Reading a nanobody's interface with MEMO1

The target is the protein MEMO1, with this sequence: MQRFSKFLLLPCSYPIKIVPILVGGLSSENEAMYGKLLAKYMDDPRNFFSVSSDFCHWGFRFNYMHYDKIHGPVHKSIEALDRMGMDIIQTGDPDSFKCYLDQFGNTICGRHPISVFLHMLRTCSTNISIGFVRYEQSSQCKTTKDSSVSYASAVAKVDGGKMRHVAS

The binder starts as this nanobody, numbered sequentially rather than by an antibody scheme: EVQLVESGGGLVQAGGSLRLSCAASGFTFSDHIPYWYRQAPGKEREWVAAINDGAIAMYADSVKGRFTISRDNSKNTVYLQMNSLKPEDTAVYYCNVLLHRSDGFRSRYWGQGTQVTVSS

Backbone model:
Amino acid sequence: MQRFSKFLLLPCSYPIKIVPILVGGLSSENEAMYGKLLAKYMDDPRNFFSVSSDFCHWGFRFNYMHYDKIHGPVHKSIEALDRMGMDIIQTGDPDSFKCYLDQFGNTICGRHPISVFLHMLRTCSTNISIGFVRYEQSSQCKTTKDSSVSYASAVAKVDGGKMRHVAS
Amino acid sequence: EVQLVESGGGLVQAGGSLRLSCAASGFTFSDHIPYWYRQAPGKEREWVAAINDGAIAMYADSVKGRFTISRDNSKNTVYLQMNSLKPEDTAVYYCNVLLHRSDGFRSRYWGQGTQVTVSS
Repeated sequence: MQRFSKFLLLPCSYPIKIVPILVGGLSSENEAMYGKLLAKYMDDPRNFFSVSSDFCHWGFRFNYMHYDKIHGPVHKSIEALDRMGMDIIQTGDPDSFKCYLDQFGNTICGRHPISVFLHMLRTCSTNISIGFVRYEQSSQCKTTKDSSVSYASAVAKVDGGKMRHVAS
Repeated sequence: EVQLVESGGGLVQAGGSLRLSCAASGFTFSDHIPYWYRQAPGKEREWVAAINDGAIAMYADSVKGRFTISRDNSKNTVYLQMNSLKPEDTAVYYCNVLLHRSDGFRSRYWGQGTQVTVSS
């Protein structure tokens, strides 16, 4: 069962429209295509983007038990995996995110809408920063009998000057 | 001041090897994920490899099996071992990292780059 991540435009002091977008399963090719189509909305500086997603679904019941013992207890390994994903998302690079998912198989429910969003960043002319503002786990896994779901929330905002492919 | 300095580039024949280094100052790599990128003439900068706290590394498909990223936290340095080099690997290679800002967002820092040229 896949979970969908949602893009929400939160209210401010101006009359605001909220545009809920529900993203289903997509090929990488379609993620790029929808990213291009939606990029124009990112070029409007009045837009504020809030992104939430479930991250790792860990445990036997999720058929996913990634564990790198260098981090000590299981829940620290889960956090290291998730934080690598969050760091990659903050680079704005959809290609490295795809490789991360292909290589590690992290059970991120919002992986398709996140990929669409990264392709939007690649296409838009505006320099946009992504920051993760919250991370938590539903419980601290210690053994293979445990399970947890990780949660993370990110905010995207327009940065100062334009930094994309303009000559440095 | 945050600085990243790449070194180890040069001219090499196809099939050869090079080892790139990225030395950091003003912060420590131990808490961060260093990335290698490259940019060939007339092309966009593209991701090559990344490594977390020494255990999880990932690679672009075009270099998987030939390149190895590693880190030495005692020297605050990240490496890219490049084997079986091909002419299409010719590029300026950059390391970069995302560092925390006081506003909770991250700033991306780039090195100056090191040229790798692979002749046929």

Nothing here has been made or tested in a laboratory, so every structure and outcome is a computed prediction.

Q: Is the Gly104→Pro design predicted to improve on the starting nanobody?

A: No, it is a large step backward. The binder's Gly104, in CDR3, has no steady contact with the target, yet with proline there the nanobody cannot be placed reliably. Contacts don't explain this, though the loop may need backbone freedom that proline's ring removes.

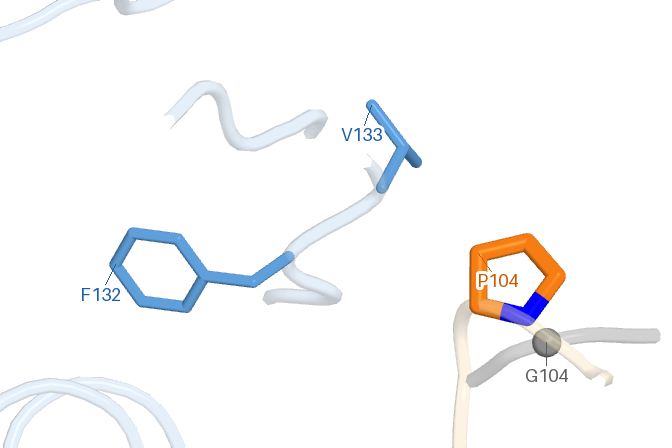
Gly104→Pro near target Phe132 and Val133, with the old side chain gray, the new one orange and target residues blue. Throughout, dashed lines are the polar contacts of just the one model drawn; a bond that most other predictions lack is treated as absent in the text.

Q: How would Arg101→Tyr change the binder's engagement with the target?

A: It sharply weakens predicted engagement. This CDR3 arginine forms a salt bridge with target Asp159, while lying near the like charge of target Lys157. Tyrosine removes the attraction along with the repulsion, apparently a poor trade, and no convincing complex emerges.

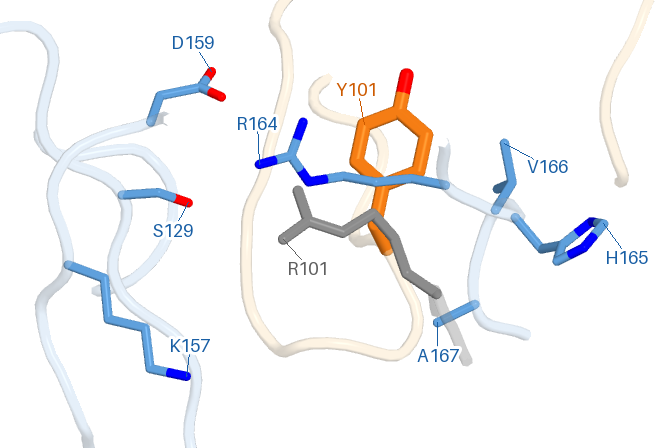
Arg101→Tyr beside target Ser129, Lys157 and Asp159.

Q: Does Ile33→Trp improve binding, or is it a liability?

A: It's predicted to be a serious liability. In CDR1, the binder's Ile33 rests against target Met84 and Asp87. With tryptophan the binding mode becomes uncertain, perhaps because the large indole ring cannot fit that space.

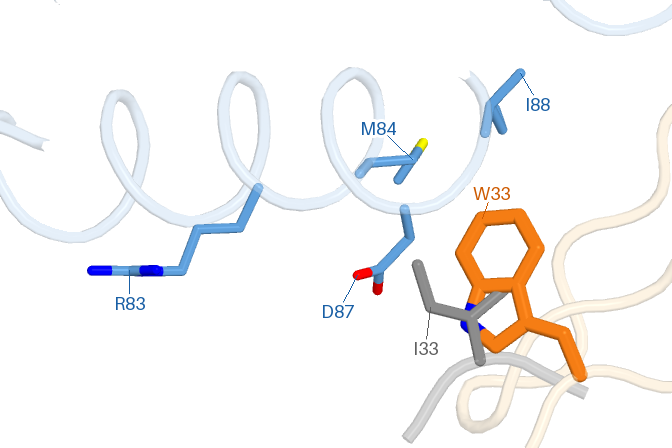
Ile33→Trp with target Arg83, Met84, Asp87 and Ile88.

Q: Should we expect Arg106→Tyr to boost binding?

A: No, expect a steep decline. The binder's Arg106, in CDR3, pairs its positive charge with target Asp87. Neutral tyrosine cannot make that salt bridge, which may be why this design has no dependable position on the target.

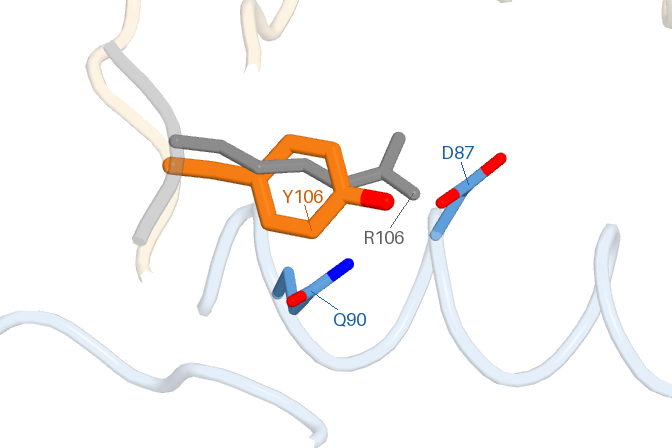
Arg106→Tyr next to target Asp87 and Gln90.

Q: A quick check on Ile56→Lys: gain, loss, or wash?

A: A large predicted loss. The binder's Ile56, in CDR2, leans on the ring of target Phe104. A charged, flexible lysine probably makes a poor partner for that nonpolar surface, and the modelled complex becomes unreliable.

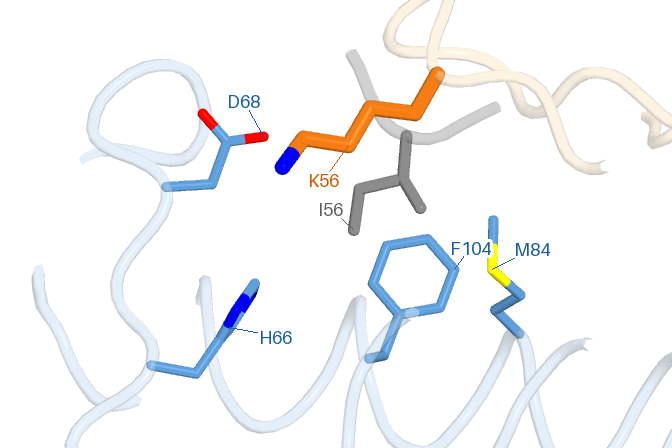
Ile56→Lys among target His66, Asp68, Met84 and Phe104.

Q: Is Ile33→Val predicted to be an improvement?

A: No, it is a long step backward. Valine is only one carbon smaller than the isoleucine touching target Met84 and Asp87, yet the binder's placement falls into doubt. Since larger and smaller residues both fare badly, the site seems to demand a close match in shape.

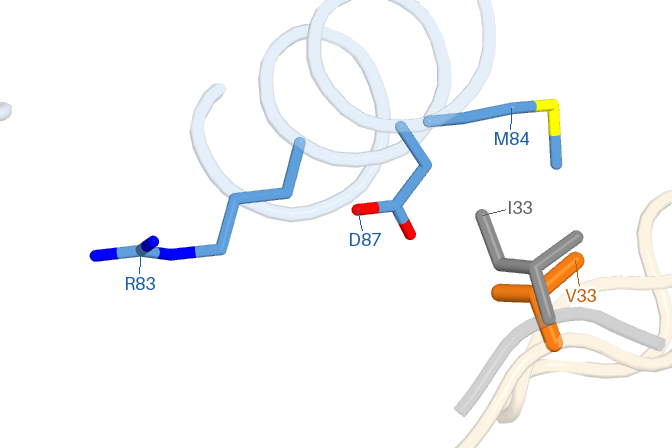
Ile33→Val with target Arg83, Met84 and Asp87.

Q: How would Asp53→Glu change engagement?

A: It strengthens predicted engagement. This CDR2 aspartate only grazes target His71, and glutamate, with the same charge on a longer arm, finds no lasting partner. The contacts therefore leave the gain unexplained. The swap is kept, and this becomes the working design.

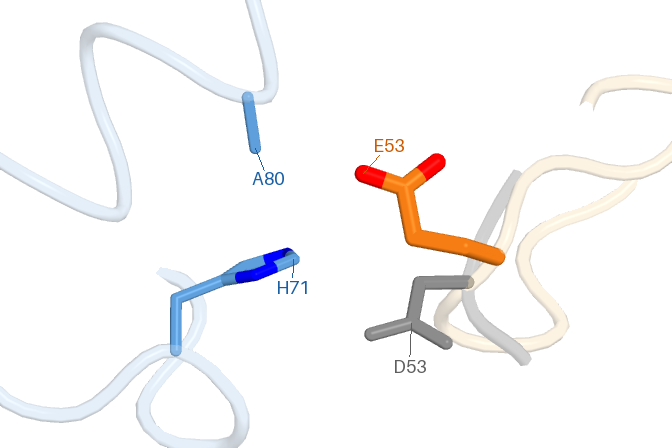
Asp53→Glu near target His71 and Ala80.

Q: With the binder's Glu53 in place, does Gly104→Pro improve binding, or is it a liability?

A: It's a predicted liability. Proline now touches target Val133, where glycine had no regular partner. The binder's Phe105 also reaches target Ala156, and its Arg101 no longer sits close to target Lys157. Those changes look helpful, so the cost may lie in the loop's backbone. Glycine stays.

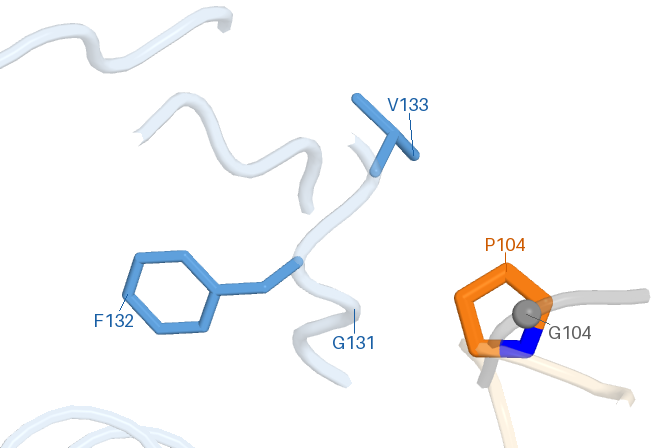
Gly104→Pro beside target Gly131, Phe132 and Val133.

Q: Should we expect Gly54→Ser to boost binding?

A: Yes, a boost is predicted. The binder's Gly54, in CDR2, merely brushes target Ile70, whereas serine makes a hydrogen bond to target His71. A small polar side chain plausibly reaches the histidine without crowding its neighbours. Ser54 joins Glu53 in the working design.

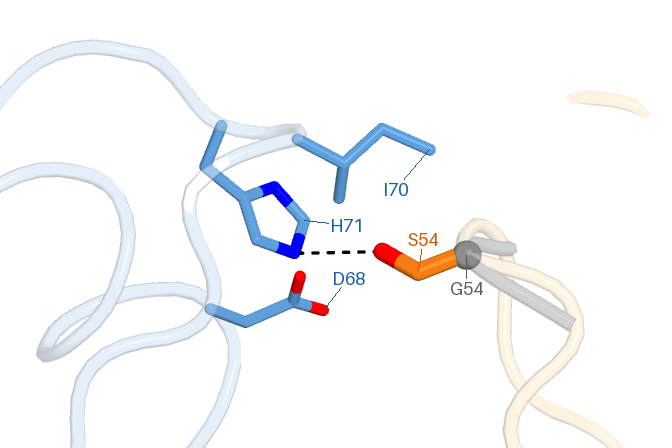
Gly54→Ser with target Asp68, Ile70 and His71.

Q: Consider Arg108→His: gain, loss, or wash?

A: A heavy predicted loss. This CDR3 arginine lies against target Thr91 and hydrogen-bonds to its backbone. Histidine, shorter and mostly uncharged, probably lacks the reach to do both, and the nanobody has no clear docking position.

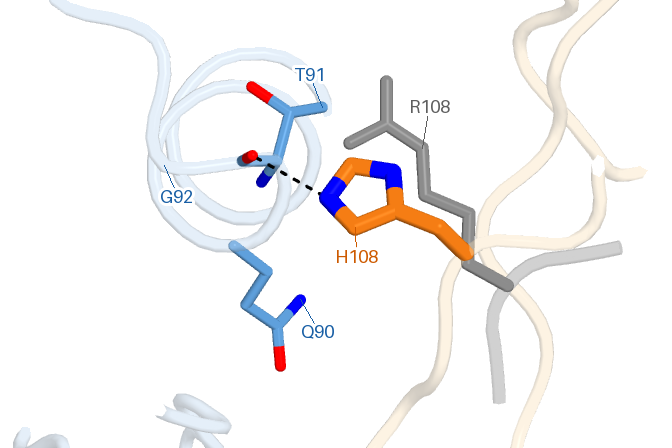
Arg108→His near target Gln90, Thr91 and Gly92.

Q: Is Asn52→Tyr predicted to improve on the working design?

A: No, it is a major step backward. Either residue at this CDR2 position touches target Met84, but the neighbours suffer. The binder's Ile33 loses target Met84, and its Tyr35 loses both the hydrogen bond to target Asp87 and the contact with target Ile88. The bulky ring seems to push CDR1 away from the target helix.

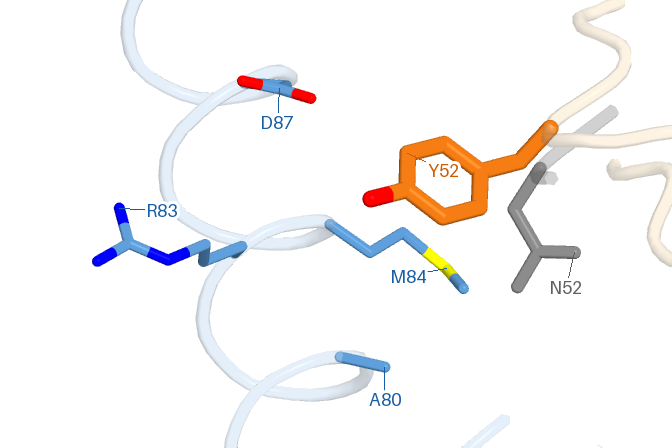
Asn52→Tyr among target Ala80, Arg83, Met84 and Asp87.

Q: How would Ala57→Pro change engagement?

A: It leaves predicted engagement about the same. This CDR2 position hydrogen-bonds to target Gln103 through its backbone, before and after the swap. Proline has no backbone NH, so the bond presumably uses the carbonyl oxygen that both residues offer. The working design keeps alanine.

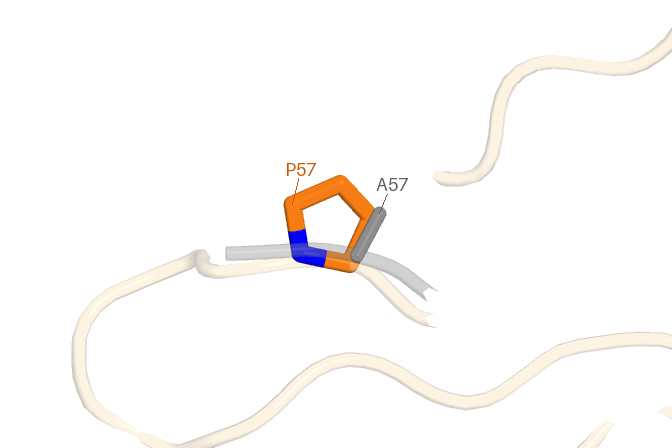
Ala57→Pro, with no target residue near enough to draw.

Q: Does Met58→Leu improve binding, or is it a liability?

A: Neither; it's predicted to be roughly neutral. The binder's Met58, in CDR2, nestles among target Met84, Ile88, Cys99, Tyr100 and Phe104. Leucine gives up target Ile88 and Phe104 but picks up target Gln103. This largely nonpolar patch appears to accept either similarly sized side chain, and methionine is retained.

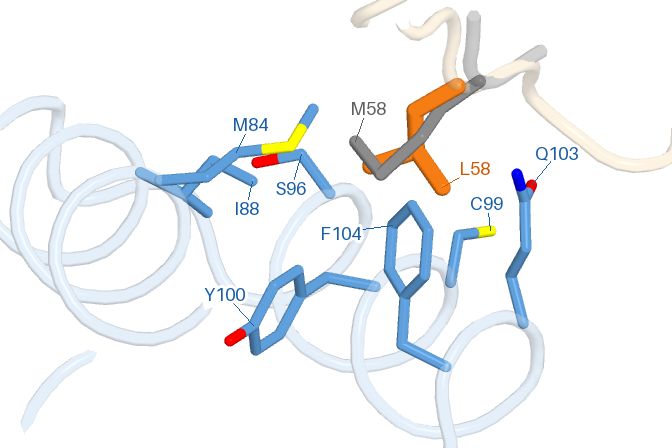
Met58→Leu among target Met84, Ile88, Cys99, Tyr100, Gln103 and Phe104.

Q: Should we expect a boost from Ile56→Pro?

A: No, expect a severe decline. Isoleucine's contact with target Phe104 gives way to a complex too uncertain to interpret. Proline is nonpolar, but it is short and constrains the backbone. Together with the lysine result, this suggests that the position needs both hydrophobic character and a suitable shape.

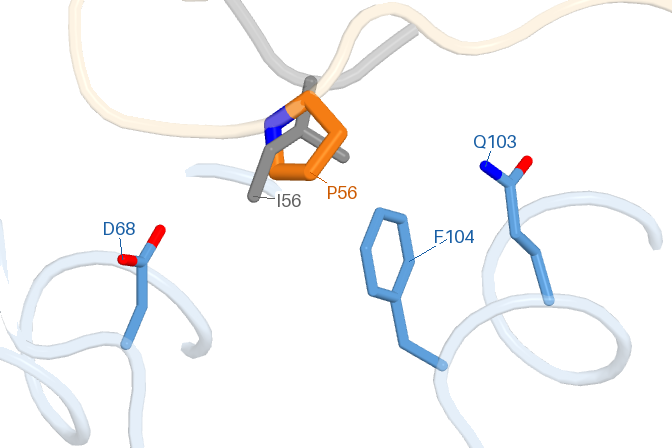
Ile56→Pro beside target Asp68, Gln103 and Phe104.

Q: Is Tyr35→His a gain, a loss, or a wash?

A: A large predicted loss. The binder's Tyr35, in CDR1, hydrogen-bonds to target Asp87 and presses against target Ile88 and Thr91. Histidine keeps only the hydrogen bond. Elsewhere, the binder's Asn52 leaves target Met84, while its Ile56 meets target Asp68. The packing of the larger ring seems to matter even when the polar partner is satisfied.

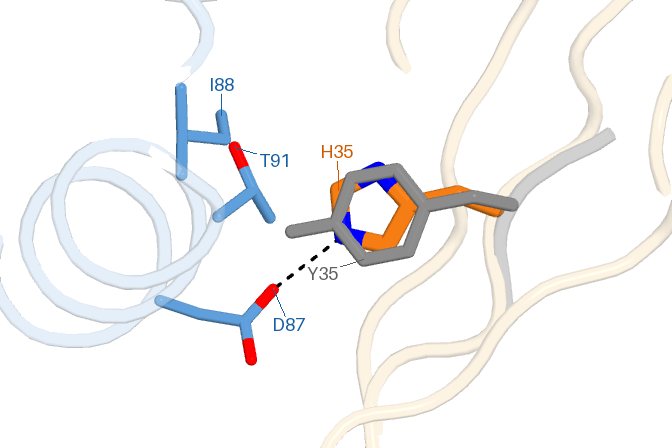
Tyr35→His with target Asp87, Ile88 and Thr91.

Q: Is Tyr59→Trp predicted to be an improvement?

A: No, it is a step backward. This CDR2 tyrosine makes only glancing contact with target Cys99, and tryptophan adds an equally faint touch on target Gln103. Such marginal contacts don't account for the decline.

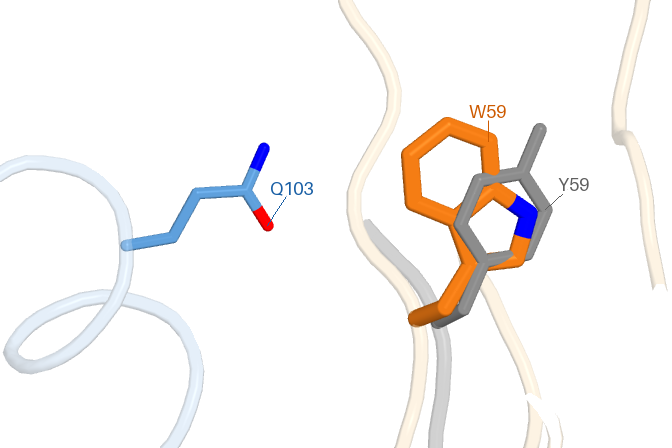
Tyr59→Trp near target Gln103.

Q: How would Phe105→Ala change engagement?

A: It greatly weakens predicted engagement. From CDR3, the binder's Phe105 lies across the target's strand residues Ser129, Ile130, Gly131, Val155 and Lys157. Alanine's methyl group cannot cover that surface, and no trustworthy arrangement is found, suggesting that the ring serves as an anchor.

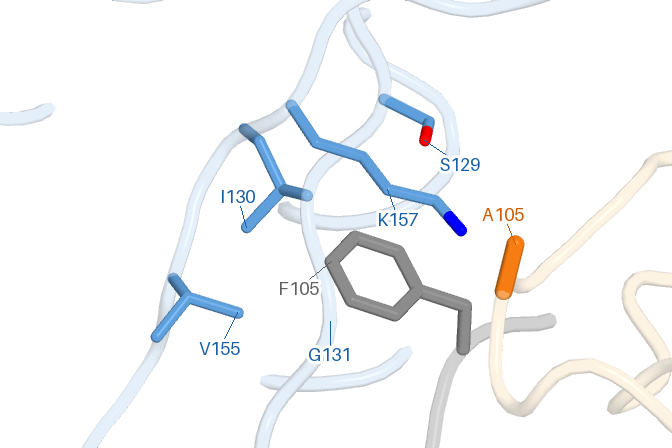
Phe105→Ala laid onto the working design's pose, with target Ser129, Ile130, Gly131, Val155 and Lys157.

Q: Does Leu98→Tyr improve binding, or is it a liability?

A: It's predicted to be a major liability. The binder's Leu98, at the base of CDR3, fits against target Gln90 and Thr91. Tyrosine leaves the binding mode unresolved, possibly because its longer, rigid side chain needs more room than the site offers.

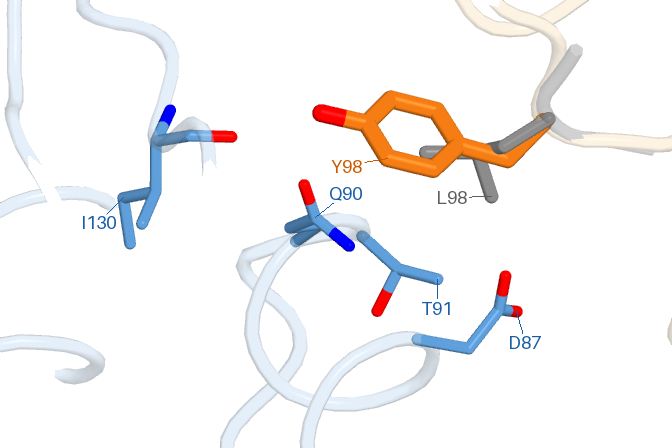
Leu98→Tyr laid onto the working design's pose, with target Asp87, Gln90, Thr91 and Ile130.

The best design overall carries Asp53→Glu/Gly54→Ser. It is predicted to be far better than the starting nanobody, although confidence in its modelled interface is only moderate.

Its sequence is: EVQLVESGGGLVQAGGSLRLSCAASGFTFSDHIPYWYRQAPGKEREWVAAINESAIAMYADSVKGRFTISRDNSKNTVYLQMNSLKPEDTAVYYCNVLLHRSDGFRSRYWGQGTQVTVSS

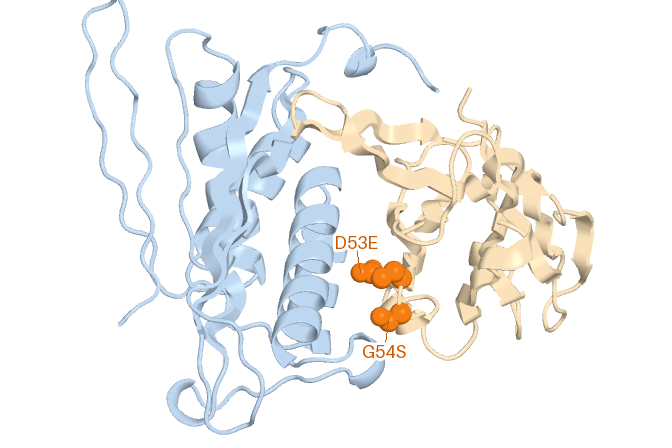
The final complex, with the target pale blue, the binder pale orange and the side chains from Asp53→Glu/Gly54→Ser as orange spheres.

What, then, does MEMO1 want from a binder? Against its helices, the predictions favor closely fitted side chains: the binder's Ile33 and compact Asn52 at target Met84, its Ile56 at target Phe104, and its Leu98 at target Gln90 and Thr91. Binder position 58 takes methionine or leucine, while position 35 favors tyrosine, which combines packing with a hydrogen bond to target Asp87. Against the target's strands, the preference is for the broad ring of the binder's Phe105.

Among the binder's polar residues, the predictions favor Arg106 for the salt bridge to target Asp87, Arg108 for reaching the backbone of target Thr91, and Ser54 for the hydrogen bond to target His71. They also favor the binder's Glu53, Tyr59 and Arg101, though the final contacts don't show why.

The predictions argue against proline at binder positions 56 and 104, lysine at 56, bulky rings at 33, 52 and 98, smaller side chains at 33, 35 and 105, and aromatic replacements for the CDR3 arginines. They favor preserving the existing packing and making small polar changes at the interface's edge, in CDR2.